Client: A lone methionine sits on a loop beside glutamate-rich helices at this site on a HAD family hydrolase from Bacilli.

The target is: MTEIKNIIFDWDNTLFPFKEKYWELAHRQLFSEQLGPFTDQELNRFMEKYHEFDELLWPQVHQRKMTIEELREERLSLTIEYFDLKVDENYLTGFFKKFLNRLFELIEPDEQLIQNLKNLSKTTNLPY

My starting antibody Fv is: VH: EVKLQESGPSLVKPSQTLSLTCSVTGDLAFLFRYSWIRQFPGNRLEYMGFVNIAGSAEYNPSLKSRISITRDTSKNQYYLDLNSVTTEDTAVYYCANSRGRYWGQGTTVTVSS VL: DIELTQSPATLSVTPGNSVSISCRASQSLTSDGGYQLLFWYQQKSHESPRLLIKYASTLMSGIPSRFSGSGSGTDFTLSINSVETEDLAVYFCQQGYNNLYTFGGGTKLEIK

Predicted complex (target, then binder):
Amino acid sequence: MTEIKNIIFDWDNTLFPFKEKYWELAHRQLFSEQLGPFTDQELNRFMEKYHEFDELLWPQVHQRKMTIEELREERLSLTIEYFDLKVDENYLTGFFKKFLNRLFELIEPDEQLIQNLKNLSKTTNLPY
Amino acid sequence: EVKLQESGPSLVKPSQTLSLTCSVTGDLAFLFRYSWIRQFPGNRLEYMGFVNIAGSAEYNPSLKSRISITRDTSKNQYYLDLNSVTTEDTAVYYCANSRGRYWGQGTTVTVSS
Amino acid sequence: DIELTQSPATLSVTPGNSVSISCRASQSLTSDGGYQLLFWYQQKSHESPRLLIKYASTLMSGIPSRFSGSGSGTDFTLSINSVETEDLAVYFCQQGYNNLYTFGGGTKLEIK
């Protein structure tokens, strides 16, 4: 499981654009629980803006003007501020760890995805 | 890279309003949250407040509603207004992004008769 | 308001020796996610502050590895291993636990 956690840790950054299932769902669940209540339409608009800031910031990371850690914090902060929501700095700094934990909870019962990630780990030699 | 520069008067009389401008350049500079910080003689730093991307601001309670921080996104400028100044407001005034990576050079303001 | 107490106020050191600067907070700076919301700045004469360390122990890009940070909760330390003459500065801690930050009183590092 540690190998799979390391692959998933890099999921957002380098290897795969996997946003349509577990990445999206984990974010939606956490945002609804911690920033809500949202209607479905409000959550969809929040997620759309979150994706928009993500795409806007990635060129900064590629140009080494921003670290990956900074991108993760900044995309969330910008989205929260865009909708003029109020949060403590506590929420922003702990979010990625909570996201990874939620992501693992959602993936763990998906035996086919787990096997696919294990196969990928063997063929890619993922460095740390 | 984001660059910040403070501008405004270097001398203000007691009871007047201190007005400063932070001019910002750089890629995506309009996206950041910007803060005003001042440094008193003797090096003590005081965080004054910030304005976010939506234009909402929060202020240090010690400034007791005499402070206003605003932004003009089209000009990439951020403004500090401090009302009813006294000699105790004499300081170097900085603007910075709120995460603290980018600071202006600071501008010295003396409050004196 | 979260108070930060730095000690010592002044430190004098011969180049090549190591120093430590203490910052004590009036309440815990540990976030709900377990991060230490404590930051260290360096300010050289006639310059603006420069962020050295975020989250108590994470070194900013471009900062020499002789700088390190440690601590948790209310007690934090900035360490400079093998001080160089260019490290002459005032050092400040800052809390980011809430949106309205506060700073420590500063520690002046002097080089003998």

Consultant: All structures and outcomes here come from computation, not experiment. Numbering is sequential along each chain, and antibody residues are marked heavy or light.

Client: Heavy Y34, in CDR-H1, has no steady target contact. Is heavy Y34H worth pursuing?

Consultant: Yes, it is predicted to bind better and becomes the incumbent. The histidine makes no lasting contact either, but heavy F32 now meets target L57 and M66, and heavy I53 meets target F53. The benefit is probably indirect.

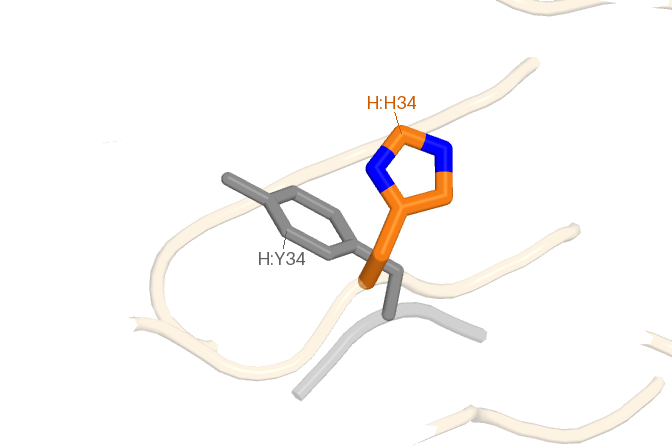
Heavy Y34H, old side chain gray and new orange, with no target residue (blue elsewhere) close enough to draw. Throughout, dashed lines are the polar contacts of just the one model drawn; only those that persist from model to model count as bonds in the text.

Client: Heavy E58 in CDR-H2 grazes target K86, while heavy S98 and G100 in CDR-H3 lack steady contacts. Would heavy E58Y, S98R and G100L hurt binding?

Consultant: No, they are predicted to help, and all are kept. Heavy R98 hydrogen-bonds to target K65's backbone, lies against target M66 and salt-bridges target E70. Heavy Y58 skims target D84 and K86, heavy L100 stays clear, and heavy R99 loses its bridge to target E73. Arginine plausibly suits this acidic patch, though its contribution isn't isolated.

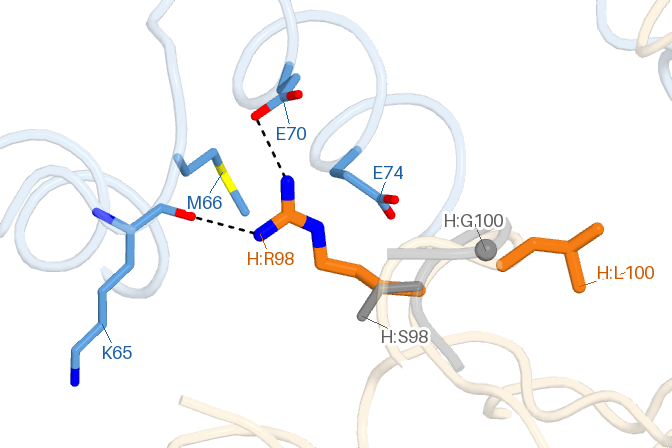
Heavy S98R and G100L with target K65, M66, E70 and E74.

Client: Light Y55 in CDR-L2 hydrogen-bonds to target E73, and light N98 in CDR-L3 brushes target E89. Do light Y55N and N98K make a stronger binder?

Consultant: No, predicted binding is similar, so the incumbent stays. The hydrogen bond disappears and the lysine only brushes target E89. That bond may be dispensable, or the edits may offset each other.

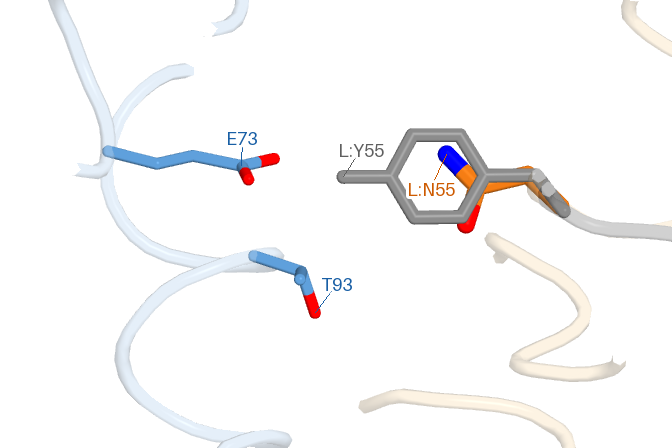
Light Y55N with target E73 and T93.

Client: Heavy R33 in CDR-H1 salt-bridges target E81 and E89. Is the heavy R33P design stronger or weaker than the incumbent?

Consultant: Much weaker, by prediction. Proline touches target E81 but cannot pair with its charge. Despite new polar contacts elsewhere, heavy F32 leaves target L57 and M66, suggesting that proline also distorts the loop.

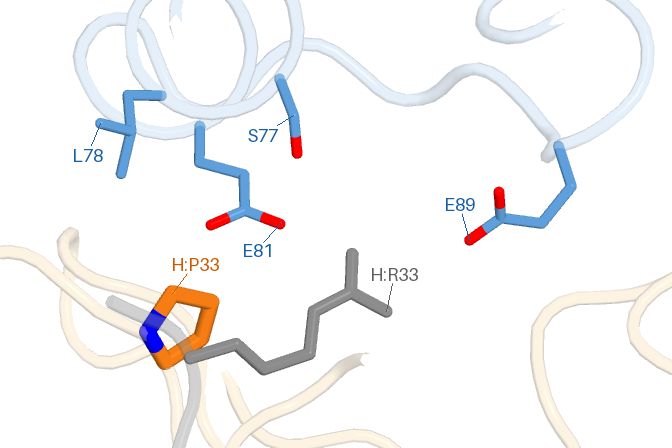
Heavy R33P with target S77, L78, E81 and E89.

Client: Heavy L31 in CDR-H1 rests on target L78, and light N99 in CDR-L3 hydrogen-bonds to target V87's backbone. Do heavy L31A and light N99D strengthen, weaken or preserve binding?

Consultant: They weaken it greatly, by this prediction. The aspartate trades that bond for a salt bridge to target K86. The alanine loses contact, and heavy F32 leaves target L57, M66 and E74. Lost hydrophobic packing may be responsible, but either edit could contribute.

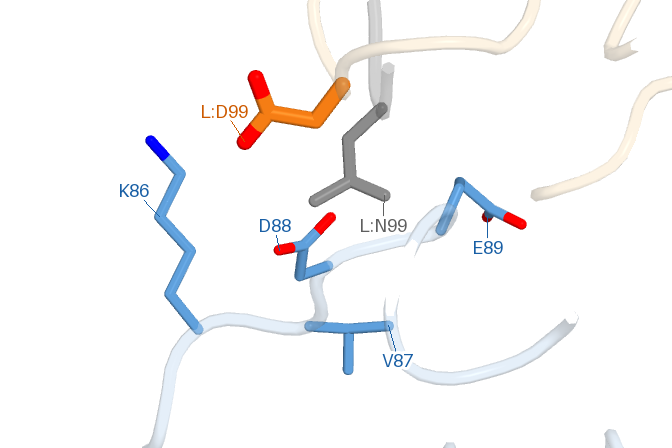
Light N99D with target K86, V87, D88 and E89.

Client: Heavy F32 in CDR-H1 nestles among target L57, M66, E74 and L78. Is heavy F32V likely to reinforce the interaction?

Consultant: No, it is predicted to undermine it severely. Valine holds none of those contacts, and heavy R98 loses its bonds to target K65 and E70. Spanning this patch apparently takes the ring's reach as well as its hydrophobicity.

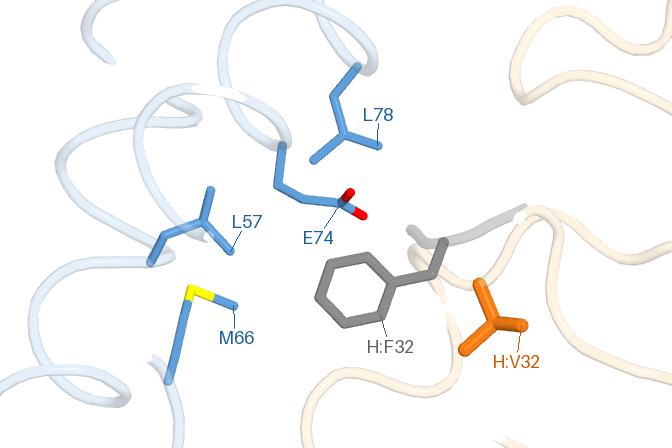
Heavy F32V with target L57, M66, E74 and L78.

Client: Heavy S56 in CDR-H2 hydrogen-bonds to target D84. Light S31 in CDR-L1 does so to target T93 and touches target N90. Is heavy S56Y with light S31E worth pursuing?

Consultant: No, predicted binding is far worse. The tyrosine lies against target K86 and the glutamate against target N90, but both hydrogen bonds vanish, as do those from light D32 to target N90. Larger side chains may fit poorly at one or both positions.

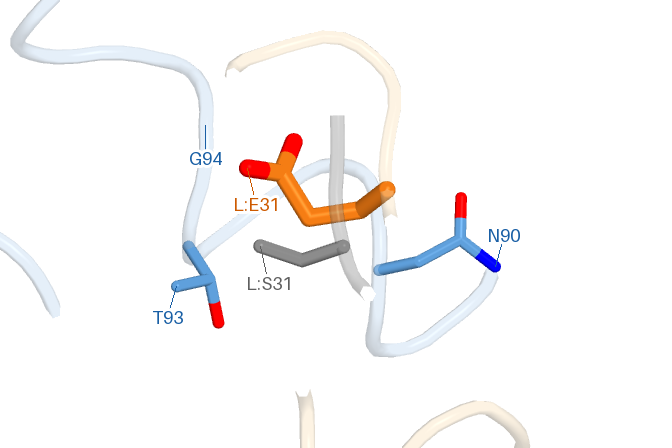
Light S31E with target N90, T93 and G94.

Client: Heavy Y102 in CDR-H3 grazes target K65, light L37 in CDR-L1 contacts target T93, and light Y97 in CDR-L3 contacts target N90. Would heavy Y102L with light L37W and Y97V hurt?

Consultant: Yes, they are predicted to hurt badly. No reliable binding arrangement emerges, so contacts cannot explain why.

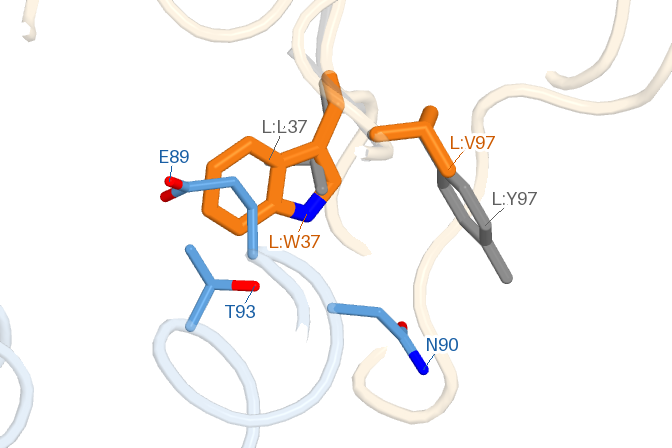
Light L37W and Y97V laid onto the incumbent's pose, with target E89, N90 and T93.

Client: Heavy I53 in CDR-H2 sits against target F53, E81 and Y82, while light Y101 in CDR-L3 skims target E89. Do heavy I53R and light Y101G make a stronger binder?

Consultant: No, a far weaker one is predicted, and its placement is uncertain. Arginine may suit the aromatic patch poorly, or glycine may loosen its loop.

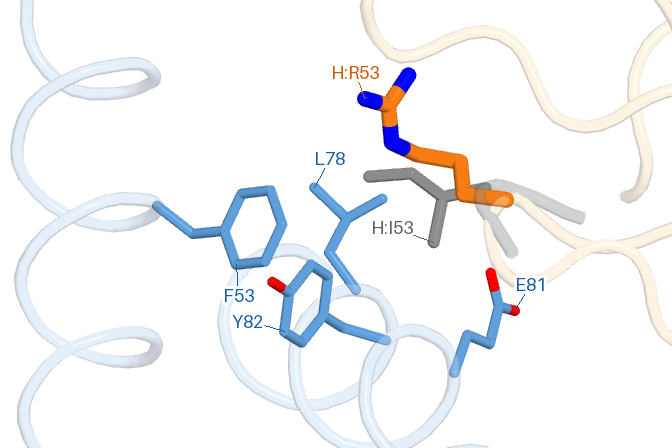
Heavy I53R with target F53, L78, E81 and Y82.

Client: Heavy L28 in CDR-H1 leans on target L56 and Q60. Is the heavy L28K design stronger or weaker?

Consultant: Weaker, as modelled. Lysine only grazes those residues, and heavy I53 loses target Y82. Leucine's branched, nonpolar side chain probably fits this surface better.

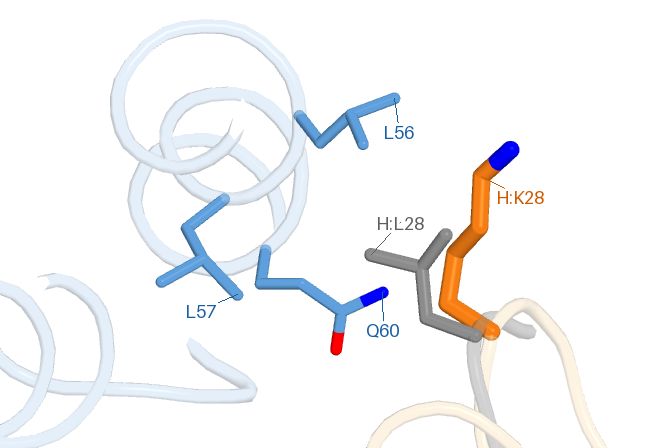
Heavy L28K with target L56, L57 and Q60.

Client: Heavy L31 touches target L78, and light Y35 in CDR-L1 touches target T93. What is your estimate for heavy L31V with light Y35R?

Consultant: They strengthen predicted binding, and this design becomes the incumbent. Valine contacts target L56 and L78, arginine salt-bridges target E69 and E73, and heavy R101 gains a bridge to target E70. Valine seems to retain packing that alanine cannot, while arginine complements the acids, but neither earns sole credit.

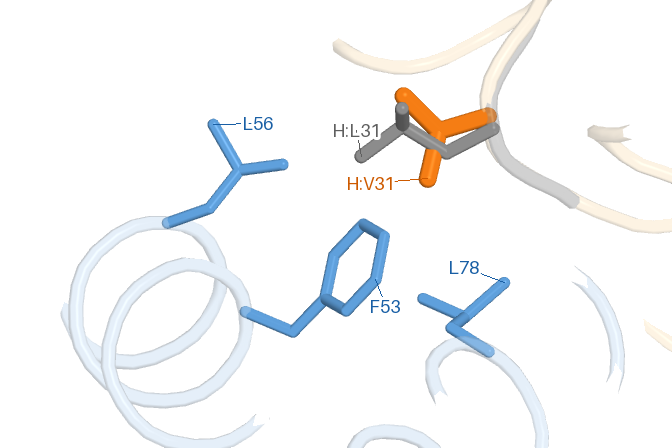
Heavy L31V with target F53, L56 and L78.

Client: Heavy R33 bridges target E81 and E89. Heavy R99 in CDR-H3 bridges target E74 and E89 and hydrogen-bonds to target S77. Are heavy R33F and R99N likely to reinforce binding?

Consultant: No, they are expected to undermine it sharply. The modelled complex is unreliable, but removing positive charge opposite these glutamates is a plausible cause.

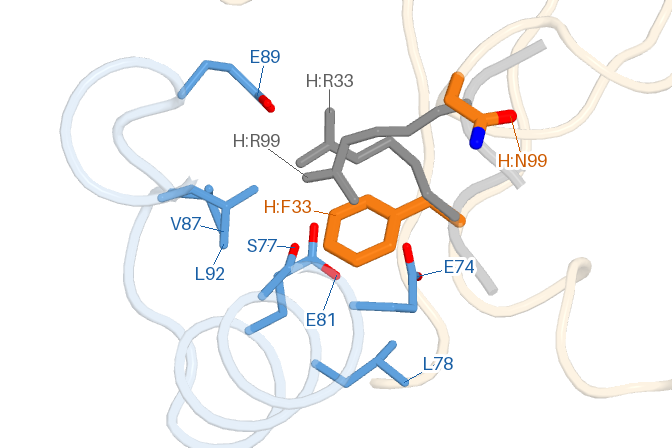
Heavy R33F and R99N laid onto the incumbent's pose, with target residues including E74, S77, E81 and E89.

Client: Light N99 bonds to target V87's backbone and rests against target E89. Is light N99F worth pursuing?

Consultant: No, it is predicted to bind worse. Phenylalanine merely skims target K86 and E89, and its inability to replace the hydrogen bond probably matters.

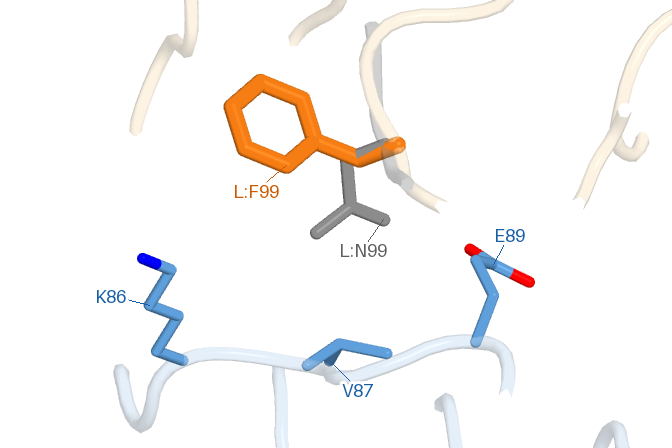
Light N99F with target K86, V87 and E89.

Client: With those same light N99 contacts, and heavy Y102 grazing target K65, would heavy Y102W plus light N99S hurt?

Consultant: No, little effect is predicted, and the incumbent stays. Tryptophan makes no steady contact, serine hydrogen-bonds to target E89, and light K54 gains a bridge to target E69. The serine's bond may compensate for the asparagine's.

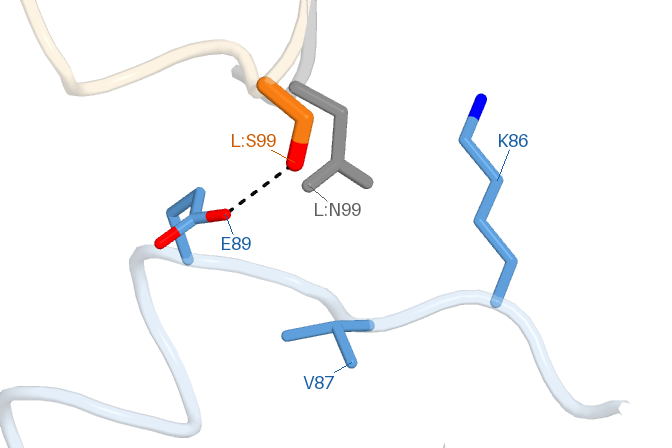
Light N99S with target K86, V87 and E89.

Client: Which design is best overall?

Consultant: The one carrying heavy L31V, Y34H, E58Y, S98R and G100L with light Y35R. It is predicted to bind far better than the start, with a confidently modelled interface.

Its sequence is: VH: EVKLQESGPSLVKPSQTLSLTCSVTGDLAFVFRHSWIRQFPGNRLEYMGFVNIAGSAYYNPSLKSRISITRDTSKNQYYLDLNSVTTEDTAVYYCANRRLRYWGQGTTVTVSS VL: DIELTQSPATLSVTPGNSVSISCRASQSLTSDGGRQLLFWYQQKSHESPRLLIKYASTLMSGIPSRFSGSGSGTDFTLSINSVETEDLAVYFCQQGYNNLYTFGGGTKLEIK

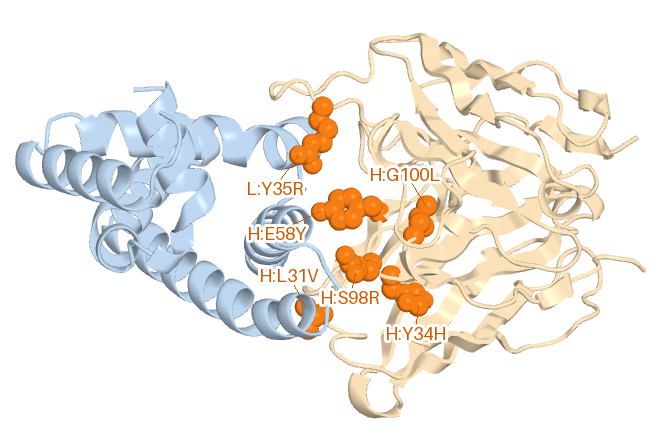
The final complex, target pale blue and binder pale orange, with side chains changed from the start as orange spheres.

Client: What does this target want from a binder?

Consultant: The predictions favor hydrophobic packing beside positive charge. Aromatic heavy F32 reaches target L57 and M66, while aliphatic heavy L28, V31 and I53 cover target F53, L56, L78 and Y82. Arginines at heavy 33, 98, 99 and 101 and light 35 meet the glutamates. Small polar residues at heavy 56 and light 31 and 99 supply hydrogen bonds. Several of these preferences rest on combined edits. The clearest things to avoid are shrinking heavy F32, putting proline at heavy 33, lysine at heavy 28, or a bulky nonpolar ring at light 99.